# Designing a minibinder for a Trametes DRBM domain-containing protein

Target, the DRBM domain-containing protein from Trametes: MPRYLVELNNYLQKQGQSSALGWTESQTGAGNNILWTMTCKLNGEVMGSATAHQKGAAKEEAARQTLVTLGLLAEGGSAQ

Starting minibinder: SEEEYQAELNKLKAAIKELIREKVEEYRAKGPKDPKKRKRIIDMVSYILNLLDNLDDDSESNEELIEQIEEAVIEFIELIED

This is the structural model for those sequences.
């Protein structure tokens, strides 16, 4: 499940930039209806952000978006 | 059980963090160091800590992360001892 997270962490490690990675998390809703929003930042710059019912799923999608933003993954087509 | 799995994960995380602390202290006690090696150590610590944070996020898919963490810890120890 955390394949994009693994790929992102590996890329940053190879670039010597693991310390640049940051995450913010927030949640909306209450009780049993909580949604998680995870935002991936590099040196404080937002690179990807996603919302899901599980924190891990949101983080994985945000990592995917981050890889697209970095040009490491070709998939960004929904905006076109 | 899920509770037993989480307890084992927490023990693993605590053990790795303590190991990192111990090895960083050993490195600092050995005196002046190559700046390139020091930067590499800092980056590897950040990498391992980032991976440990991912374990908190999704317990159902941690197996690949655990393997990656184990490999990184071995490399980190070798870097300190080199």
């Amino acid at each position: 499940m955390p394949r994009y997270l693994v790929e992102l962490n590996n890329y940053l490690q190879k670039q010597g930039q693991s310390s640049a990675l940051g995450w913010t998390e927030s949640q909306t809703g209450a009780g049993n209806n909580i949604l998680w929003t995870m935002t991936c930042k590099l040196n404080g710059e937002v690179m990807g952000s996603a919302t899901a019912h599980q924190k891990g799923a949101a983080k994985e999608e945000a990592a995917r978006q981050t890889l697209v933003t970095l040009g490491l993954l070709a998939e960004g087509g929904s905006a076109q | 059980s899920e509770e037993e799995y989480q307890a084992e994960l927490n023990k693993l995380k605590a053990a790795i963090k303590e190991l990192i602390r111990e090895k960083v202290e050993e490195y600092r006690a050995k005196g002046p160091k190559d700046p390139k090696k020091r930067k590499r150590i800092i980056d590897m610590v950040s990498y391992i800590l980032n991976l440990l944070d991912n374990l908190d996020d999704d317990s159902e898919s941690n197996e690949e992360l655990i393997e990656q963490i184990e490999e990184a810890v071995i490399e980190f120890i070798e870097l300190i001892e080199d």

Every structure and every effect on binding described here comes from computation, not experiment.

## Binder contacts near the target's Asn9 and Arg3

Does the binder bind better with Leu51Gln?

Prediction: No, worse. Leu51, on the binder's second helix, packs against the target's Asn9. With glutamine, no reliable pose emerges, suggesting this spot prefers a nonpolar side chain. The starting design remains the template, the best so far.

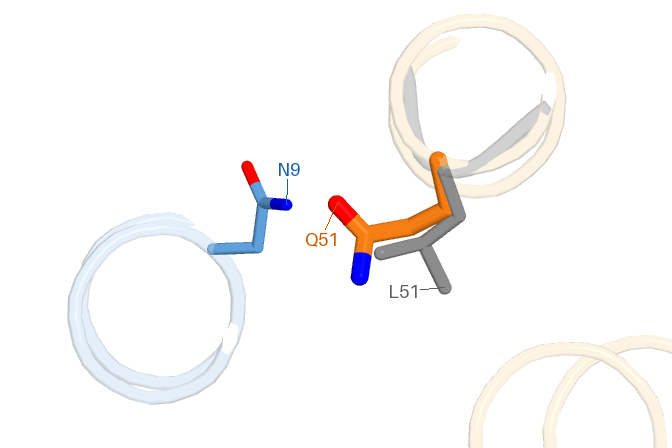
Leu51Gln on the template's pose beside target Asn9, with the old side chain gray, the new one orange and target residues blue. These views use one predicted model apiece and draw its polar contacts as dashes; only those that persist from model to model count as bonds in the text.

Might Arg40Phe/Leu51Phe/Gln68Met bind more poorly?

Prediction: Yes, poorer binding is expected, and the pose is uncertain. Of these binder residues, only Leu51 had a firm target contact. Phenylalanine may be too bulky there, though the mutations cannot be separated.

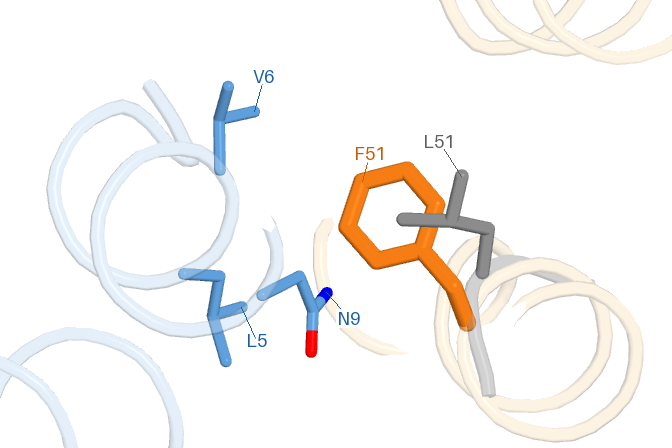
Leu51Phe on the template's pose, near target Leu5, Val6 and Asn9.

Does Glu64Ser weaken binding?

Prediction: Yes, it does. Glu64, on the binder's third helix, forms a salt bridge with the target's Arg3. Short, uncharged serine cannot replace that pairing, which may be why the variant has no dependable pose.

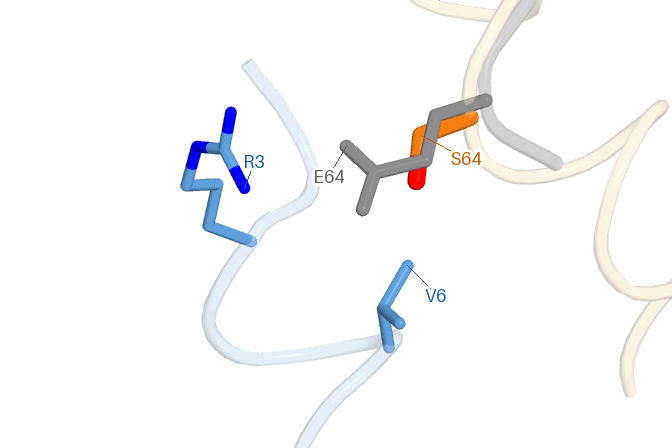
Glu64Ser on the template's pose, near target Arg3 and Val6.

## Around the target's Lys59 and Ser18

Does Asp53Ser/Asn54Asp retain, exceed or fall short of the template's binding?

Prediction: It exceeds it. On the binder's second helix, Asp53 only grazed the target's Lys59, whereas Ser53 hydrogen-bonds to it. Asp54 keeps asparagine's packing on target Leu5, trades a hydrogen bond with Lys59 for a salt bridge, and adds a hydrogen bond to target Asn9. The charge seems better placed, though either mutation could be responsible. This variant becomes the template.

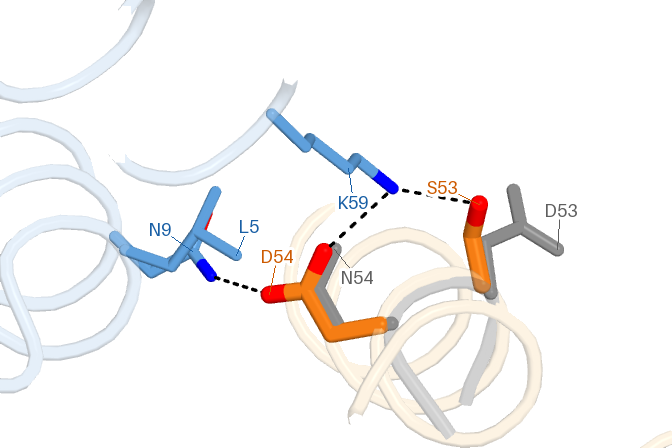
Asp53Ser/Asn54Asp with target Leu5, Asn9 and Lys59.

Does Lys30Arg/Asp54Phe improve binding?

Prediction: No, it is far worse. Binder position 30 has no lasting target contact either way. Phe54 packs on the target's Leu5 and Asn9, and binder Leu65 now meets target Pro2, but the salt bridge and hydrogen bond at 54 disappear. Extra packing seems a poor substitute.

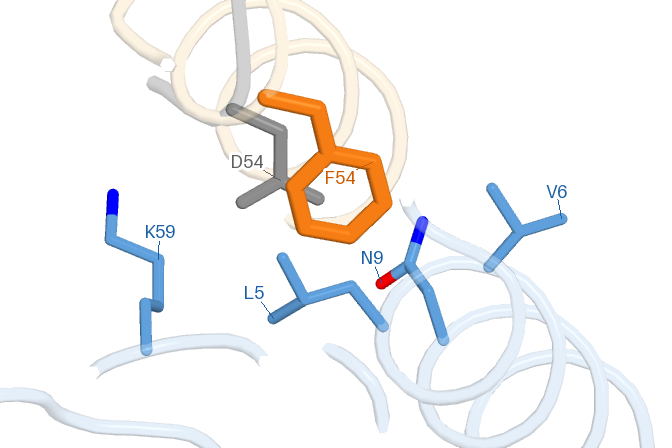
Asp54Phe among target Leu5, Val6, Asn9 and Lys59.

Might Asp43Glu/Ser46Thr/Asp57Gln bind more poorly?

Prediction: Yes, much more poorly, with no reliable pose. Along the binder's second helix, Asp43 hydrogen-bonded to the backbone of target Gln17 and Ser18, Ser46 rested on Ser18 and Ser19, and Asp57 paired with Lys59. Added bulk, lost charge or both could be to blame.

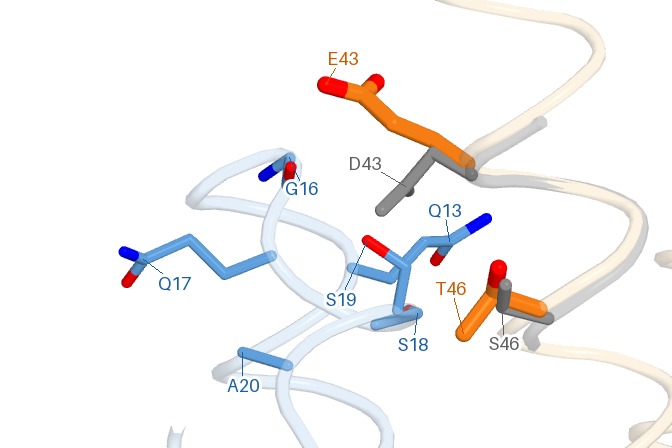
Asp43Glu/Ser46Thr on the template's pose, near target Gly16, Gln17, Ser18 and Ser19.

Does Asp54Glu weaken binding?

Prediction: Yes, severely, and the pose becomes uncertain. The charge is unchanged, so length is the likely problem: one extra methylene may keep the carboxylate from engaging the target's Asn9 and Lys59 together.

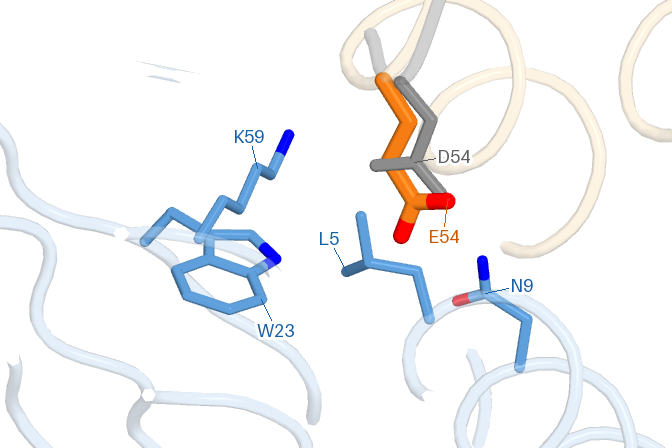
Asp54Glu on the template's pose, near target Leu5, Asn9 and Lys59.

## The binder's loops and central helix

How does Glu60Val compare with the template?

Prediction: Binding is about the same. In the binder's loop, Glu60 brushed the target's Met1, while valine packs against target Arg3. The new contact brings no clear gain, so the template stays.

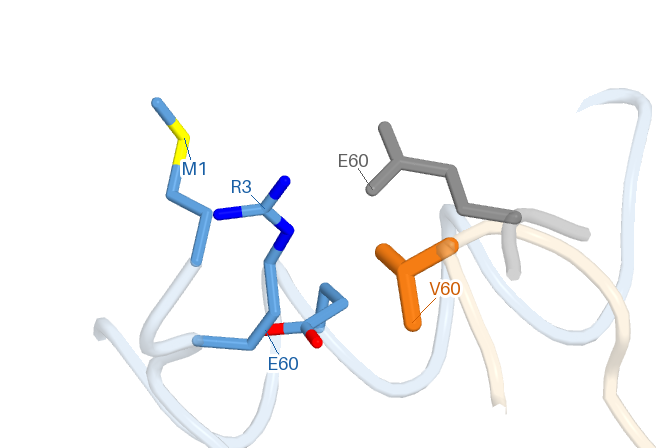
Glu60Val with target Met1, Arg3 and Glu60.

Does the binder bind better with Pro32Ile/Asn50Gln/Ser59Glu?

Prediction: No, far worse, and no pose can be trusted. Binder loop residues Pro32 and Ser59 had no steady target contacts, but Asn50 hydrogen-bonded to the target's Ser18 backbone and packed on Leu21. Glutamine may overreach, although the loop mutations could also disturb the fold.

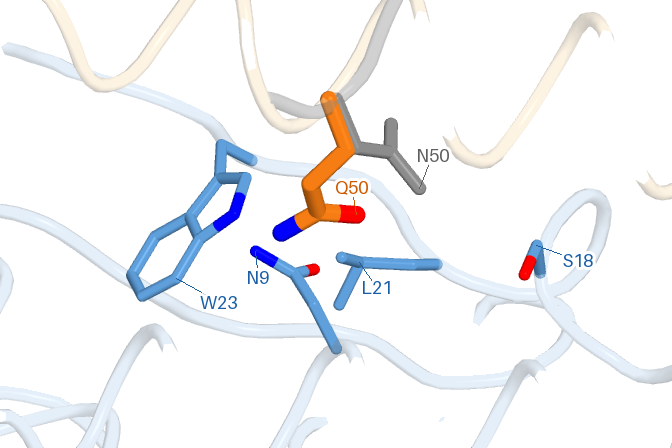
Asn50Gln on the template's pose, near target Asn9, Ser18 and Leu21.

Might Tyr47Glu/Leu65Val bind more poorly?

Prediction: Yes, far more poorly, without a settled pose. The binder's Tyr47 lay against target Asn9 and Gln13 and hydrogen-bonded to Asn10, while its Leu65 had no steady contact. Losing the broad aromatic ring is the likelier cause.

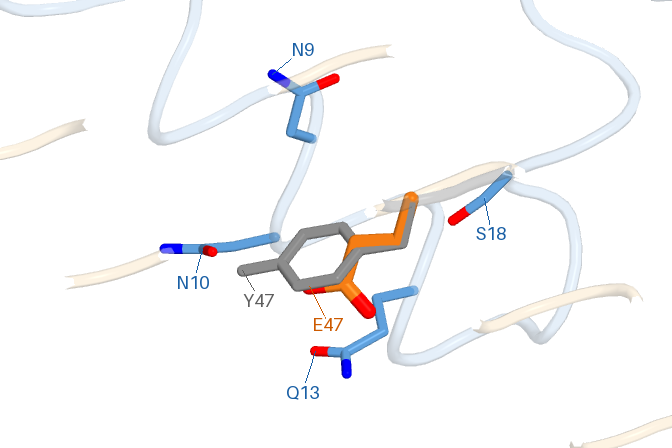
Tyr47Glu on the template's pose, near target Asn9, Asn10 and Gln13.

Does Tyr47Phe/Asn50Gln/Glu64Lys weaken binding?

Prediction: Yes, greatly, and the pose is again unreliable. Phenylalanine lacks the hydroxyl for bonding to target Asn10, and glutamine lengthens the side chain facing target Ser18. Binder Glu64 only skims target Arg3 in this template, but lysine could repel it. Any of these may contribute.

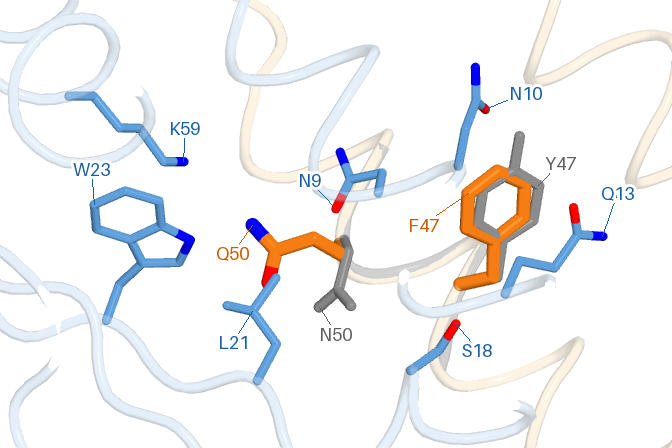
Tyr47Phe/Asn50Gln on the template's pose, near target Asn10, Gln13, Ser18 and Leu21.

Does Met44Pro/Asp54Glu retain, exceed or fall short of the template's binding?

Prediction: It falls far short, with no clear pose. Binder Met44 scarcely reached the target's Gln13, but proline tends to disrupt helices. Asp54Glu already carried a large predicted penalty alone, so proline's share is unknown.

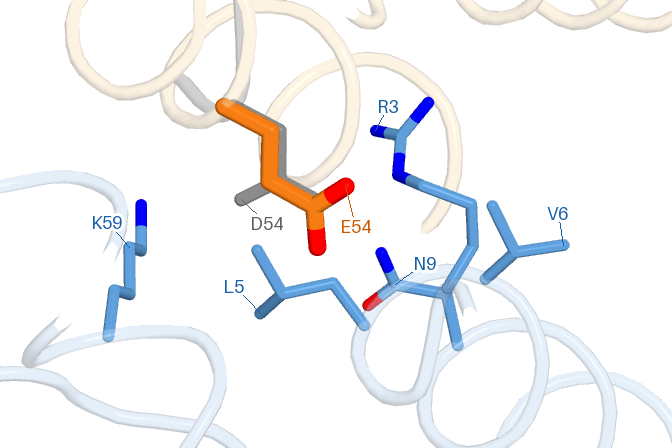
Asp54Glu on the template's pose, near target Leu5, Asn9 and Lys59.

Does Asn62Asp improve binding?

Prediction: Yes, it does. Neither side chain at this binder loop position touches the target consistently, so contacts do not explain the gain. Longer-range attraction to the target's Arg3 is one possibility. This variant becomes the template.

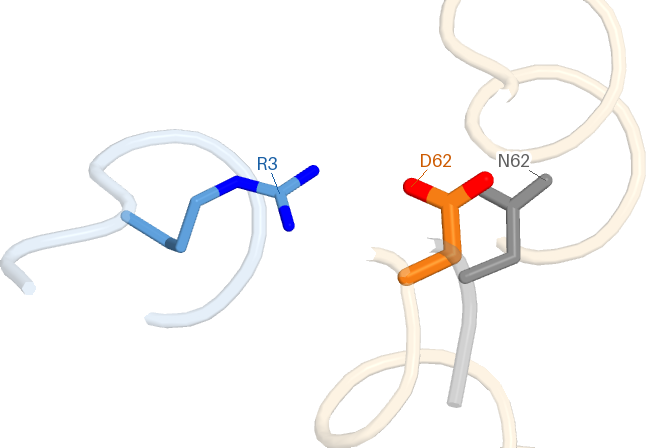
Asn62Asp with target Arg3.

## Facing the target's Gly16 to Ser19 and its first helix

Might Asp43Pro/Asp54Glu/Glu75Tyr bind more poorly?

Prediction: Yes, far more poorly. The binder adopts a different pose in which none of the three positions holds a target contact. Asp43's backbone hydrogen bonds vanish, as do Asp54's links to target Asn9 and Lys59, while Glu75 had only brushed target Gln13. Proline probably compounds the trouble with Glu54.

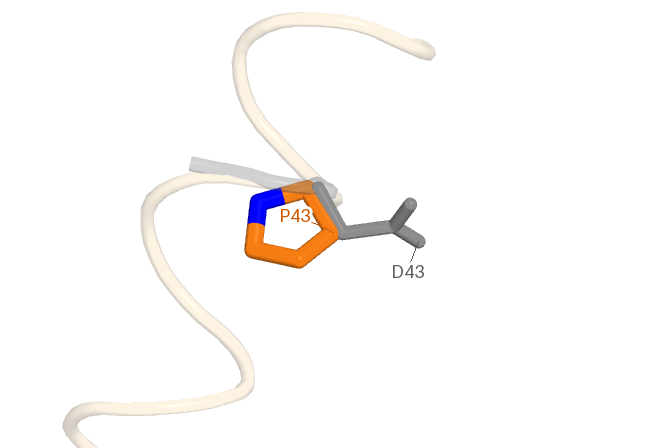
Asp43Pro, with the template laid onto the variant's pose and no target residue close enough to draw.

Does Ser46Ala/Ser61Leu/Gln68Met weaken binding?

Prediction: No, it strengthens it. The binder's Ala46 keeps the packing on target Ser18 and Ser19, and alanine generally favors helices. On the third helix, Met68 packs against target Val6, replacing Gln68's hydrogen bond to Asn10. Loop position 61 has no steady contact in either design. Helix stability and nonpolar packing may both help, but neither is isolated. This variant becomes the template.

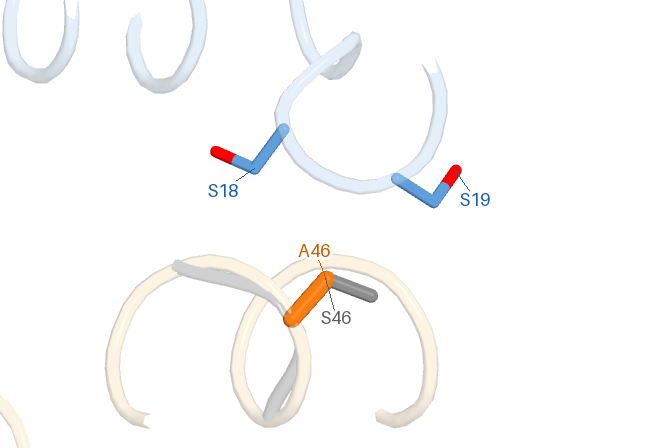
Ser46Ala with target Ser18 and Ser19.

How does Asp43Glu/Ala46Ser compare with the template?

Prediction: It falls far short, and the pose changes. Binder Asp43 hydrogen-bonded to the backbone of target Gln17, Ser18 and Ser19, whereas Glu43 merely packs on Ser18. Position 46 loses its contacts. Earlier templates accommodated Ser46, so the longer glutamate is the stronger suspect.

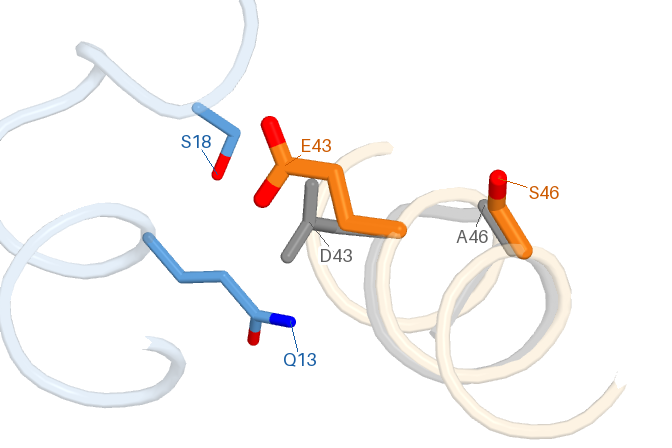
Asp43Glu/Ala46Ser near target Gln13 and Ser18, with the template laid onto the variant's pose.

## What this target wants

The best design carries Ser46Ala/Asp53Ser/Asn54Asp/Ser61Leu/Asn62Asp/Gln68Met. It is predicted to bind far better than the starting design, with a confidently modelled interface.

Final sequence: SEEEYQAELNKLKAAIKELIREKVEEYRAKGPKDPKKRKRIIDMVAYILNLLSDLDDDSELDEELIEMIEEAVIEFIELIED

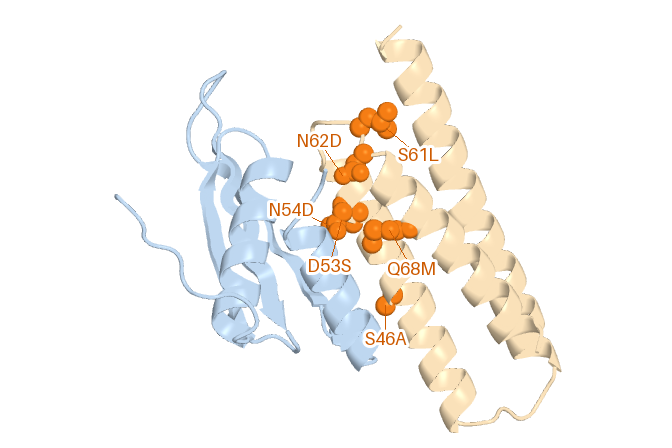
The final complex, with the target pale blue, the binder pale orange and side chains that differ from the start as orange spheres.

The binder's second helix carries most of the interface, and the predictions favor short polar side chains along it. Asp43 and Asn50 bond to the target's backbone around Ser18. Ser53, Asp54 and Asp57 surround the target's Lys59, with Asp54 also reaching Asn9 and Asp57 also pairing with Lys55.

For packing, they favor a small residue at binder position 46, tyrosine at 47 with its hydrogen bond to target Asn10, and leucine at 51 against target Asn9. Methionine at 68 fits against target Val6, though its benefit appears only alongside other mutations. Acidic residues at binder positions 62 and 64, toward the target's Arg3, are also favored.

The predictions argue against glutamate or phenylalanine at 54, glutamine or phenylalanine at 51, longer side chains at 43 and 50, and proline in the second helix. Of these, only Asp54Glu and Leu51Gln are tested alone. The former offers the clearest lesson: a side chain here seems to need the right reach as well as the right charge.